The site on the preprotein translocase subunit SecB from a Clostridiales bacterium poses a mixed chemical problem. A strand offers backbone hydrogen-bonding groups amid charged side chains, while a nearby helix sets glutamines beside hydrophobic residues. A binder, here an antibody Fv, has to cover the greasy surface without leaving polar groups buried and unpaired.

Target sequence: MEKHAKLITYKINEIEYKFNEGIKPGEKFQITPKIECKMGRNDKTLFINLSVRINEDISSPVPFNIKVAIFSTFAVVEEADQQVYIAEAIETLYPFLRAAVASITANCNIPPYVLPIINPESATPEGNKEKLN

Starting design: VH: DVQLQESGPSLVKPSQTLSLTCSVTGDSIKVKAWSWIRKFPGNRLEYMGYVFIFGLTDYNPSLKSRISITRDTSKNQYYLDLNSVTTEDTATYYCANFNSTYWGQGTLVTVSA VL: DIVLTQSPATLSVTPGNSVSLSCRASQSAGNFLHWYQQKSHESPRLLIKYATKVESGIPSRFRGRGRGTRFRLSINSVETEDFGMYFCQQNNFDQFTFGGGTKLEIK

Predicted structure:
């Protein structure tokens, strides 16, 4: 199936990591990644910033705070509604977010965290129950 | 025939959390984006944000510290939570699809002691 | 932030006459500019999407034009059902914003 926009370039323009020392070994927690996407357009060029954030939640402690943001440009190939471009950008860019998060956690001497498989019918990426070792 | 309907309390006290539900019929929320918009006294509209596939959100920066928009695809509903409200949050709250071709009827929420 | 400034704030017109409403953006919105109508006690209704595309079911007397920072909504031969508030809204990069509105009222 042809996409309505083609990736031109991307770069990871923001990485944040902070370990939360208050989590005890063996303590249960649930990681629910939050994804944000911002899109701008000038003529036939789309500017897309896609980010994932893992943060402390009121109801659930997490062992680390992470943010990764990708800034990208796409060339418009076919006119479409804005949400079509956003969905295509997520499909294209999400693997890079997954790789970045896994690499960050692996380099911090904790079990690597891999962002969940994308399920478009899910309210969030399917969560992994994780345990700090 | 897409229909959206807001539900939730009409009166909220300052400092509490305003929580609203939008029930969607005639379309699935799973693969489309869904918005919250509010209208203040004096006819000013404010786009609050949207939720999309994978729980992706985009929030109005002025609200980002206290807003949460979530969804439950099994109930075909999406939600607004606005924390730490003040009387300045008194408004009519609308749910709408992303491109705003379908709107709910709106629900007036008054914030007062 | 992209600020949308609508003018005039109020426009009085006799039915049958034509009007033009202005929306100016502080930064380019490209063609991600949309026009809404809101009558008393009703929800907003989308009229024009992407600056120039008339939404299905909207009378042909409504027309949008503009690109970038300057946009206009024209209503040819205003009918009594057209009175109410008109808002522009942009959803280009950074955040989605509404203009302050133009009230269209009978002269």
């Amino acid at each position: 199936m042809e996409k309505h926009a083609k990736l031109i370039t991307y770069k990871i323009n923001e990485i944040e990591y902070k370990f939360n020392e208050g989590i005890k070994p063996g303590e249960k927690f649930q990681i629910t990644p939050k994804i944000e996407c911002k899109m701008g357009r000038n003529d036939k060029t789309l500017f897309i910033n896609l980010s994932v954030r893992i943060n402390e939640d009121i109801s659930s402690p997490v062992p680390f705070n992470i943010k990764v943001a990708i800034f990208s440009t796409f060339a418009v190939v076919e006119e479409a509604d804005q949400q079509v471009y956003i969905a295509e950008a997520i499909e294209t860019l999400y693997p890079f977010l997954r790789a970045a998060v896994a690499s960050i956690t692996a380099n911090c001497n904790i079990p690597p965290y891999v962002l969940p498989i994308i399920n478009p019918e899910s309210a969030t990426p399917e969560g992994n129950k994780e345990k700090l070792n | 025939d897409v229909q959206l309907q807001e539900s939730g309390p009409s009166l909220v006290k300052p400092s509490q959390t305003l929580s609203l539900t939008c029930s969607v019929t005639g379309d699935s929320i799973k693969v489309k984006a869904w918005s919250w918009i509010r209208k203040f006294p004096g006819n000013r509209l404010e786009y609050m944000g949207y939720v999309f596939i994978f729980g992706l959100t985009d929030y109005n920066p002025s609200l980002k510290s206290r807003i949460s928009i979530t969804r439950d695809t099994s109930k075909n509903q999406y939600y607004l939570d606005l924390n730490s409200v003040t009387t300045e949050d008194t408004a009519t709250y609308y749910c709408a699809n992303f491109n705003s071709t379908y709107w709910g009827q709106g629900t007036l929420v008054t914030v007062s002691a | 932030d992209i600020v949308l400034t609508q003018s005039p704030a109020t426009l009085s017109v006799t039915p049958g006459n034509s009007v033009s409403l202005s929306c100016r953006a502080s930064q380019s919105a490209g063609n991600f500019l949309h026009w809404y109508q809101q009558k008393s006690h009703e929800s907003p209704r989308l009229l024009i999407k992407y600056a120039t595309k008339v939404e299905s079911g909207i009378p042909s007397r409504f027309r949008g034009r503009g690109r970038g920072t300057r946009f206009r909504l024209s209503i040819n031969s205003v009918e009594t059902e057209d009175f109410g508030m008109y808002f522009c809204q942009q959803n280009n990069f950074d955040q989605f914003t509404f203009g302050g509105g133009t009230k269209l009222e009978i002269k």

All structures and effects are computed, not measured, and come from comparing predicted interfaces. H: and L: mark the antibody's heavy and light chains, each numbered sequentially, and residues without a prefix belong to the target. Each round is compared with the baseline, the best design so far.

## Round 1

Problem: Is the predicted effect of H:Phe54Asp + H:Phe98His on affinity positive, negative, or null?

Solution: Strongly negative. In the baseline, H:Phe54 in CDR-H2 lies against Ile90, Ile118, Asn119, Pro120 and Pro125, while H:Phe98 in CDR-H3 covers the helix residues Gln82 and Gln83. The variant cannot be placed reliably. A carboxylate probably suits the largely nonpolar patch poorly, but the histidine may also contribute.

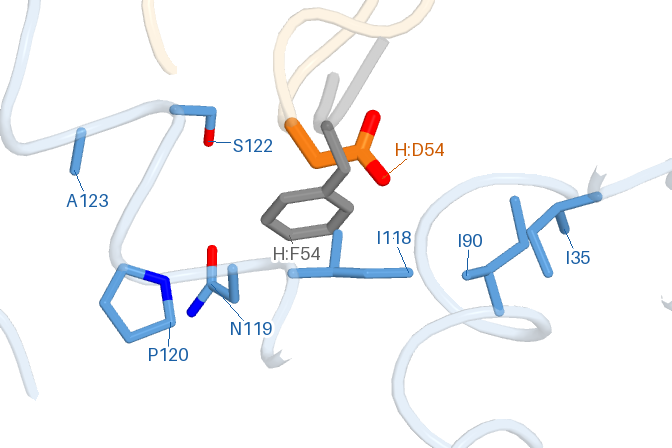
H:Phe54Asp near Ile90, Ile118 and Pro120, with the old side chain in gray, the new one in orange and target residues in blue. These views use one predicted model apiece and draw its polar contacts as dashes; the discussion ignores those that don't recur across predictions.

## Round 2

Problem: Is H:Thr57Lys + H:Phe98Leu expected to be bad news for binding?

Solution: Yes, the prediction is worse. H:Thr57 in CDR-H2 pairs its backbone with that of Ile35 on the strand, whereas lysine holds no lasting contact. H:Leu98 keeps Gln83 but loses Gln82. The binder shifts, and H:Phe52 and H:Ile53 leave Ala87. Either mutation could be responsible.

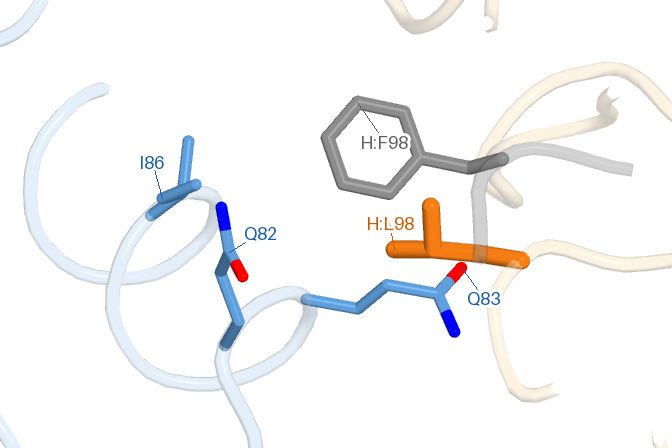
H:Phe98Leu beside Gln82, Gln83 and Ile86.

## Round 3

Problem: Does the H:Asp58Tyr + H:Phe98Leu variant gain or lose predicted affinity?

Solution: It loses predicted affinity. H:Asp58 in CDR-H2 forms a salt bridge with Lys38, and the neutral tyrosine finds no stable partner. H:Leu98 again reaches only Gln83. The broader phenylalanine may span the two glutamines better, although leucine is not tested alone.

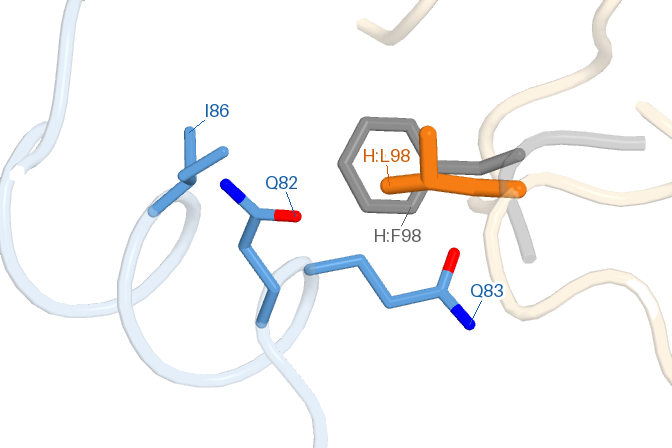
H:Phe98Leu with the helix residues Gln82, Gln83 and Ile86.

## Round 4

Problem: In the model, does H:Phe54Pro + H:Phe98Val weaken or strengthen the association?

Solution: It greatly weakens the modelled association, and no dependable pose emerges. Both replacements are nonpolar, so greasiness alone seems insufficient at this pair of positions. Each offers less surface than a phenylalanine, and proline also constrains the loop backbone.

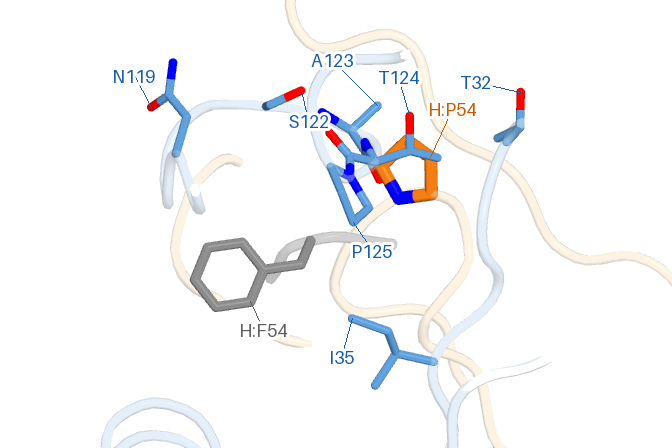
H:Phe54Pro, laid onto the earlier design's pose, near Ile35, Asn119, Ala123 and Pro125.

## Round 5

Problem: Is the computed effect of H:Phe52Leu on affinity positive, negative, or null?

Solution: Strongly negative. H:Phe52 in CDR-H2 rests on Gln83, Ile86 and Ala87 of the helix, and with leucine the binding position becomes uncertain. This mutation stands alone, so it marks position 52 as sensitive. The flat ring probably covers the helix face in a way a branched chain cannot.

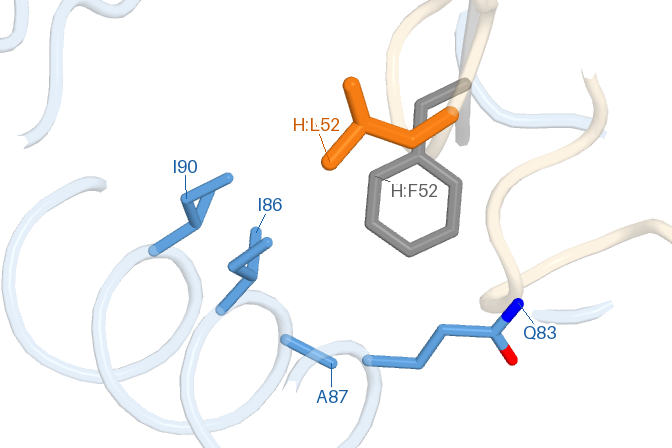
H:Phe52Leu beside Gln83, Ile86, Ala87 and Ile90.

## Round 6

Problem: Is H:Val31Trp bad news for predicted binding?

Solution: Yes, the prediction is far worse. H:Val31 in CDR-H1 only grazes Pro120, and the tryptophan variant has no trustworthy pose. So slight a contact does not explain the loss. The bulky indole may crowd the target or disturb its own loop.

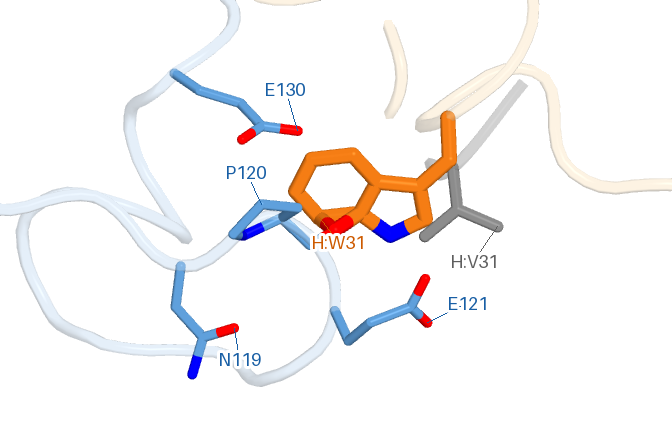
H:Val31Trp near Asn119, Pro120 and Glu121.

## Round 7

Problem: Does the L:Gly30Ser variant gain or lose computed affinity?

Solution: It gains computed affinity and becomes the baseline. Glycine at this CDR-L1 position makes no consistent contact, while serine touches Arg41 near the end of the strand. A small polar side chain plausibly adds surface there and steadies the loop. Elsewhere, H:Val31 picks up Glu121, while H:Arg71, H:Thr73 and L:Asp94 lose hydrogen bonds to Ser122, Glu121 and Lys38, respectively.

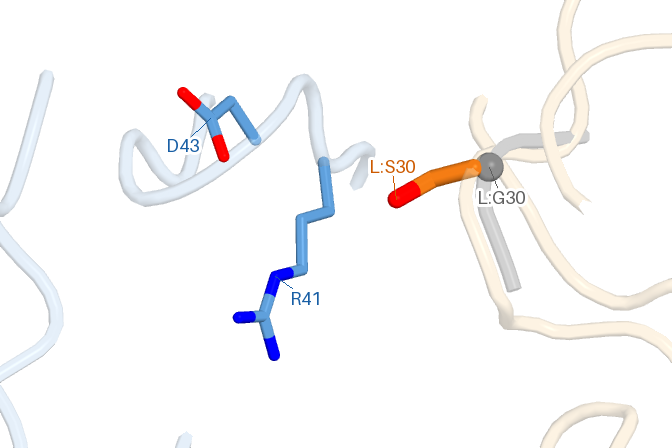
L:Gly30Ser beside Arg41 and Asp43.

## Round 8

Problem: Is H:Tyr50Arg + L:Phe32Gly predicted to weaken or strengthen the association?

Solution: It weakens the predicted association, so the baseline stays. L:Phe32 in CDR-L1 contacts Met39, Arg41 and Gln82, whereas glycine merely brushes Arg41. In CDR-H2, H:Tyr50 lightly touches Cys37 and Ile86, and arginine only skims Met39. The binder moves, taking H:Phe52 from Gln83 and Ala87 to Cys37 and Met39. The missing ring, the added charge or both could cause the slip.

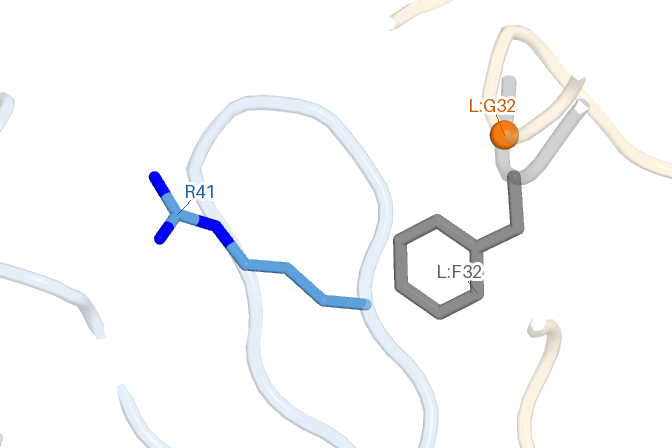
L:Phe32Gly beside Arg41, with the old binder laid onto the new pose.

## Round 9

Problem: Is the predicted effect of H:Leu56Ile + H:Thr57Phe on affinity positive, negative, or null?

Solution: Positive, and both mutations join the baseline. H:Ile56 keeps the leucine's contacts with Ile35, Cys37 and Ile90 but gives up Glu36. H:Phe57 lies along Lys34, Ile35 and Glu36, retains the backbone bond to Ile35 and adds one to Cys37. H:Tyr50 and H:Tyr59 gain hydrogen bonds to the strand, although H:Lys64 loses its salt bridge with Glu36 and H:Phe54 leaves Ile90. Closer pairing of CDR-H2 with the strand is the likely benefit, and the credit belongs to the pair.

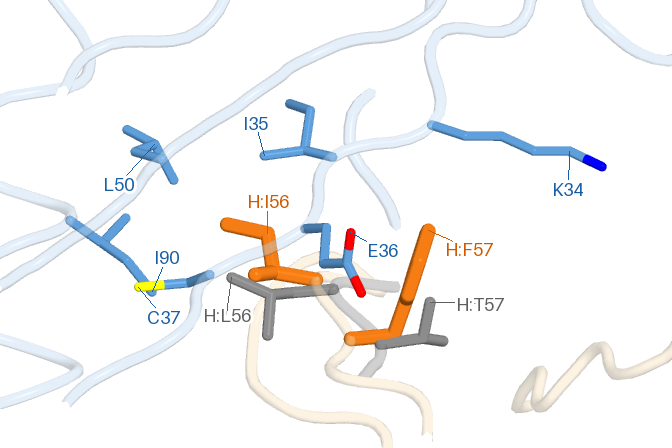
H:Leu56Ile + H:Thr57Phe alongside Lys34, Ile35, Glu36, Cys37 and Ile90.

## Round 10

Problem: Would H:Phe57Leu + L:Asn92Asp be bad news for binding in the model?

Solution: Yes, the prediction is much worse, with no reliable placement. Leucine removes the ring lying along the strand. In CDR-L3, L:Asn92 touches Gly40 and Arg41 and hydrogen-bonds to the Arg41 backbone. Aspartate might look attractive near an arginine, yet its charge could be unwelcome beside a backbone carbonyl. The two effects cannot be separated.

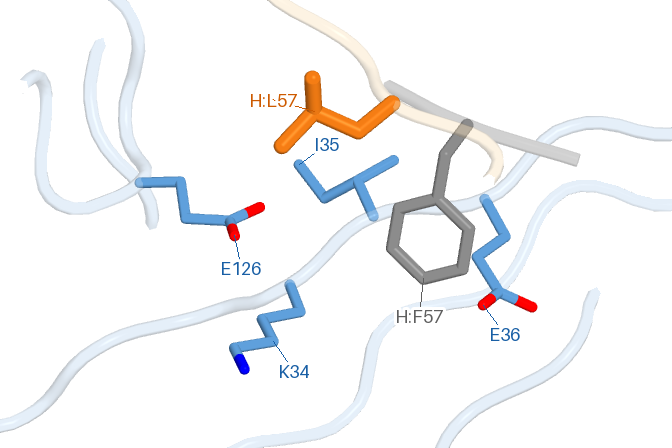
H:Phe57Leu beside Lys34, Ile35 and Glu36.

## Round 11

Problem: Is the H:Phe54Trp variant expected to gain or lose affinity?

Solution: Neither; predicted affinity is about the same, and phenylalanine stays. Tryptophan keeps Ile118 and Asn119 and reaches Ile90, but gives up Pro120 and Pro125, while H:Ile53 loses Ile90. The larger ring seems to trade one contact for another.

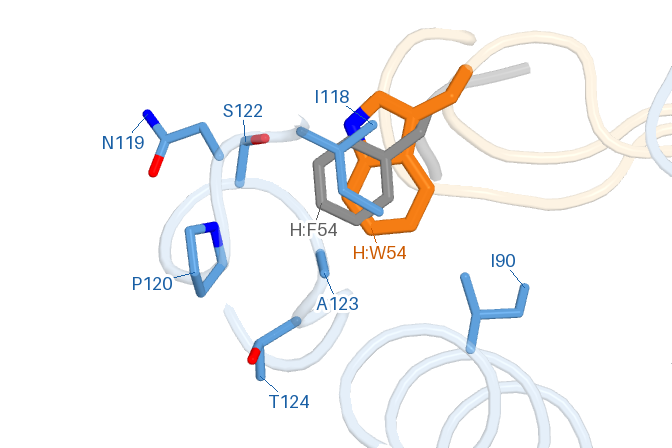
H:Phe54Trp near Ile90, Ile118, Asn119 and Pro120.

## Round 12

Problem: Does L:Asn92Ala weaken or strengthen the modelled association?

Solution: It strengthens the modelled association and is carried forward. The asparagine's packing on Gly40 and Arg41 disappears, and alanine bonds to Arg41 backbone to backbone. L:Asp94 gains a similar bond with Met39, L:Phe96 reaches Met39 and L:Phe32 reaches Asn42, although L:Asn91 loses a hydrogen bond to Gln82. A small, neutral side chain probably lets CDR-L3 settle against the strand.

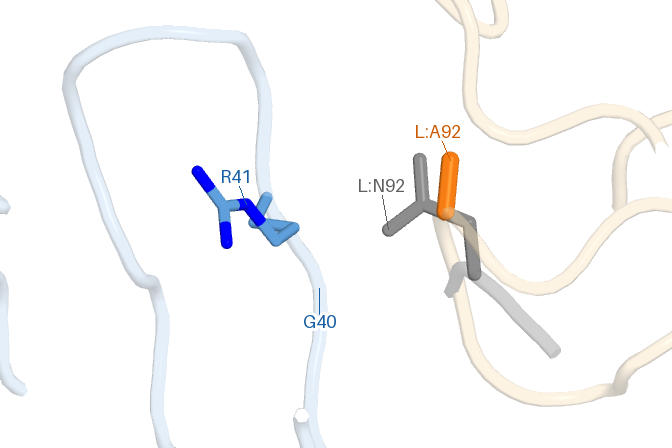
L:Asn92Ala beside Gly40 and Arg41.

## Round 13

Problem: Is the computed effect of H:Ile53Arg on affinity positive, negative, or null?

Solution: Roughly null, so the baseline stands. H:Ile53 in CDR-H2 sits on Ala87 and Ile90, while arginine only brushes Ala87, Pro120 and Ala123. L:Asn91 regains its bond to Gln82. The isoleucine's packing appears dispensable, perhaps because its neighbors already cover the helix.

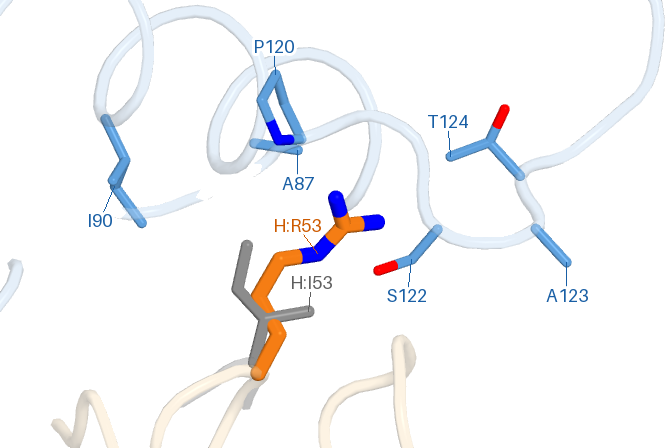
H:Ile53Arg near Ala87, Ile90, Pro120 and Ala123.

## Round 14

Problem: Is H:Ile53Arg + L:Asp94Thr predicted to be bad news for binding?

Solution: No, the prediction is neither good nor bad, and neither mutation is kept. H:Arg53 again just grazes Ala87. In CDR-L3, L:Thr94 preserves the aspartate's packing and hydrogen bonds with Met39 but drops Lys38. L:Ser30 gains a bond to Asp43, while H:Tyr59 loses its bonds to the strand. Position 94 seems to need hydrogen bonding more than negative charge.

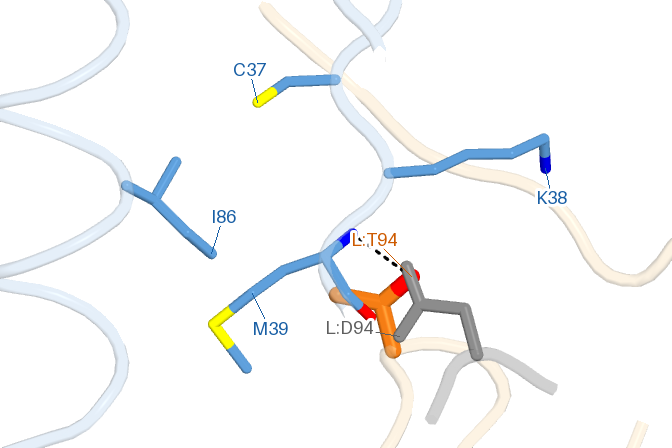
L:Asp94Thr near Cys37, Lys38 and Met39.

## What the predictions favor

The best design is the one from round 12. It carries L:Gly30Ser + H:Leu56Ile + H:Thr57Phe + L:Asn92Ala, and its predicted binding is far better than that of the start.

Final design: VH: DVQLQESGPSLVKPSQTLSLTCSVTGDSIKVKAWSWIRKFPGNRLEYMGYVFIFGIFDYNPSLKSRISITRDTSKNQYYLDLNSVTTEDTATYYCANFNSTYWGQGTLVTVSA VL: DIVLTQSPATLSVTPGNSVSLSCRASQSASNFLHWYQQKSHESPRLLIKYATKVESGIPSRFRGRGRGTRFRLSINSVETEDFGMYFCQQNAFDQFTFGGGTKLEIK

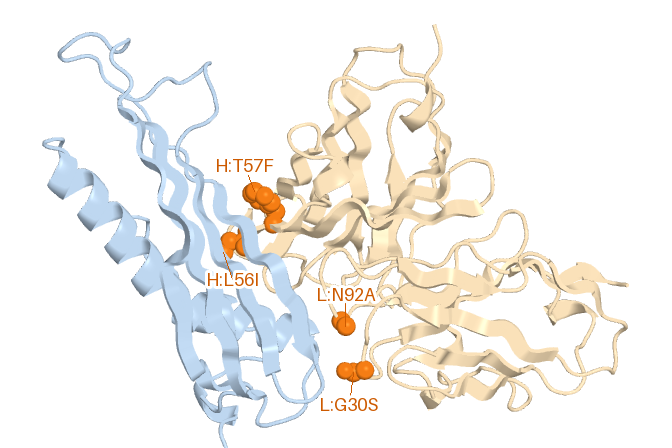
The whole final complex, with the target in pale blue, the binder in pale orange and side chains that differ from the start as orange spheres.

Along the strand, the predictions favor backbone pairing from both chains. H:Ile56 with H:Phe57 suits the stretch from Lys34 to Cys37. Farther along, a small L:Ala92 and a hydrogen-bonding aspartate or threonine at L:94 meet Arg41 and Met39, with L:Ser30 nearby. Salt bridges from H:Asp58 to Lys38 and from L:Arg67 to Asp43 persist, though neither is tested alone.

On the helix and the Ile118 loop, the predictions favor aromatic cover. The case is clearest for H:Phe52, and H:54 accepts either phenylalanine or tryptophan. H:Phe98 and L:Phe32 look worth keeping, on evidence from paired mutations only, while H:53 tolerates both isoleucine and arginine.

The changes to avoid are leucine at H:52 and tryptophan at H:31. With less certainty, the predictions also discourage replacing the rings at H:50, H:54, H:57, H:98 and L:32, or placing a negative charge at L:92.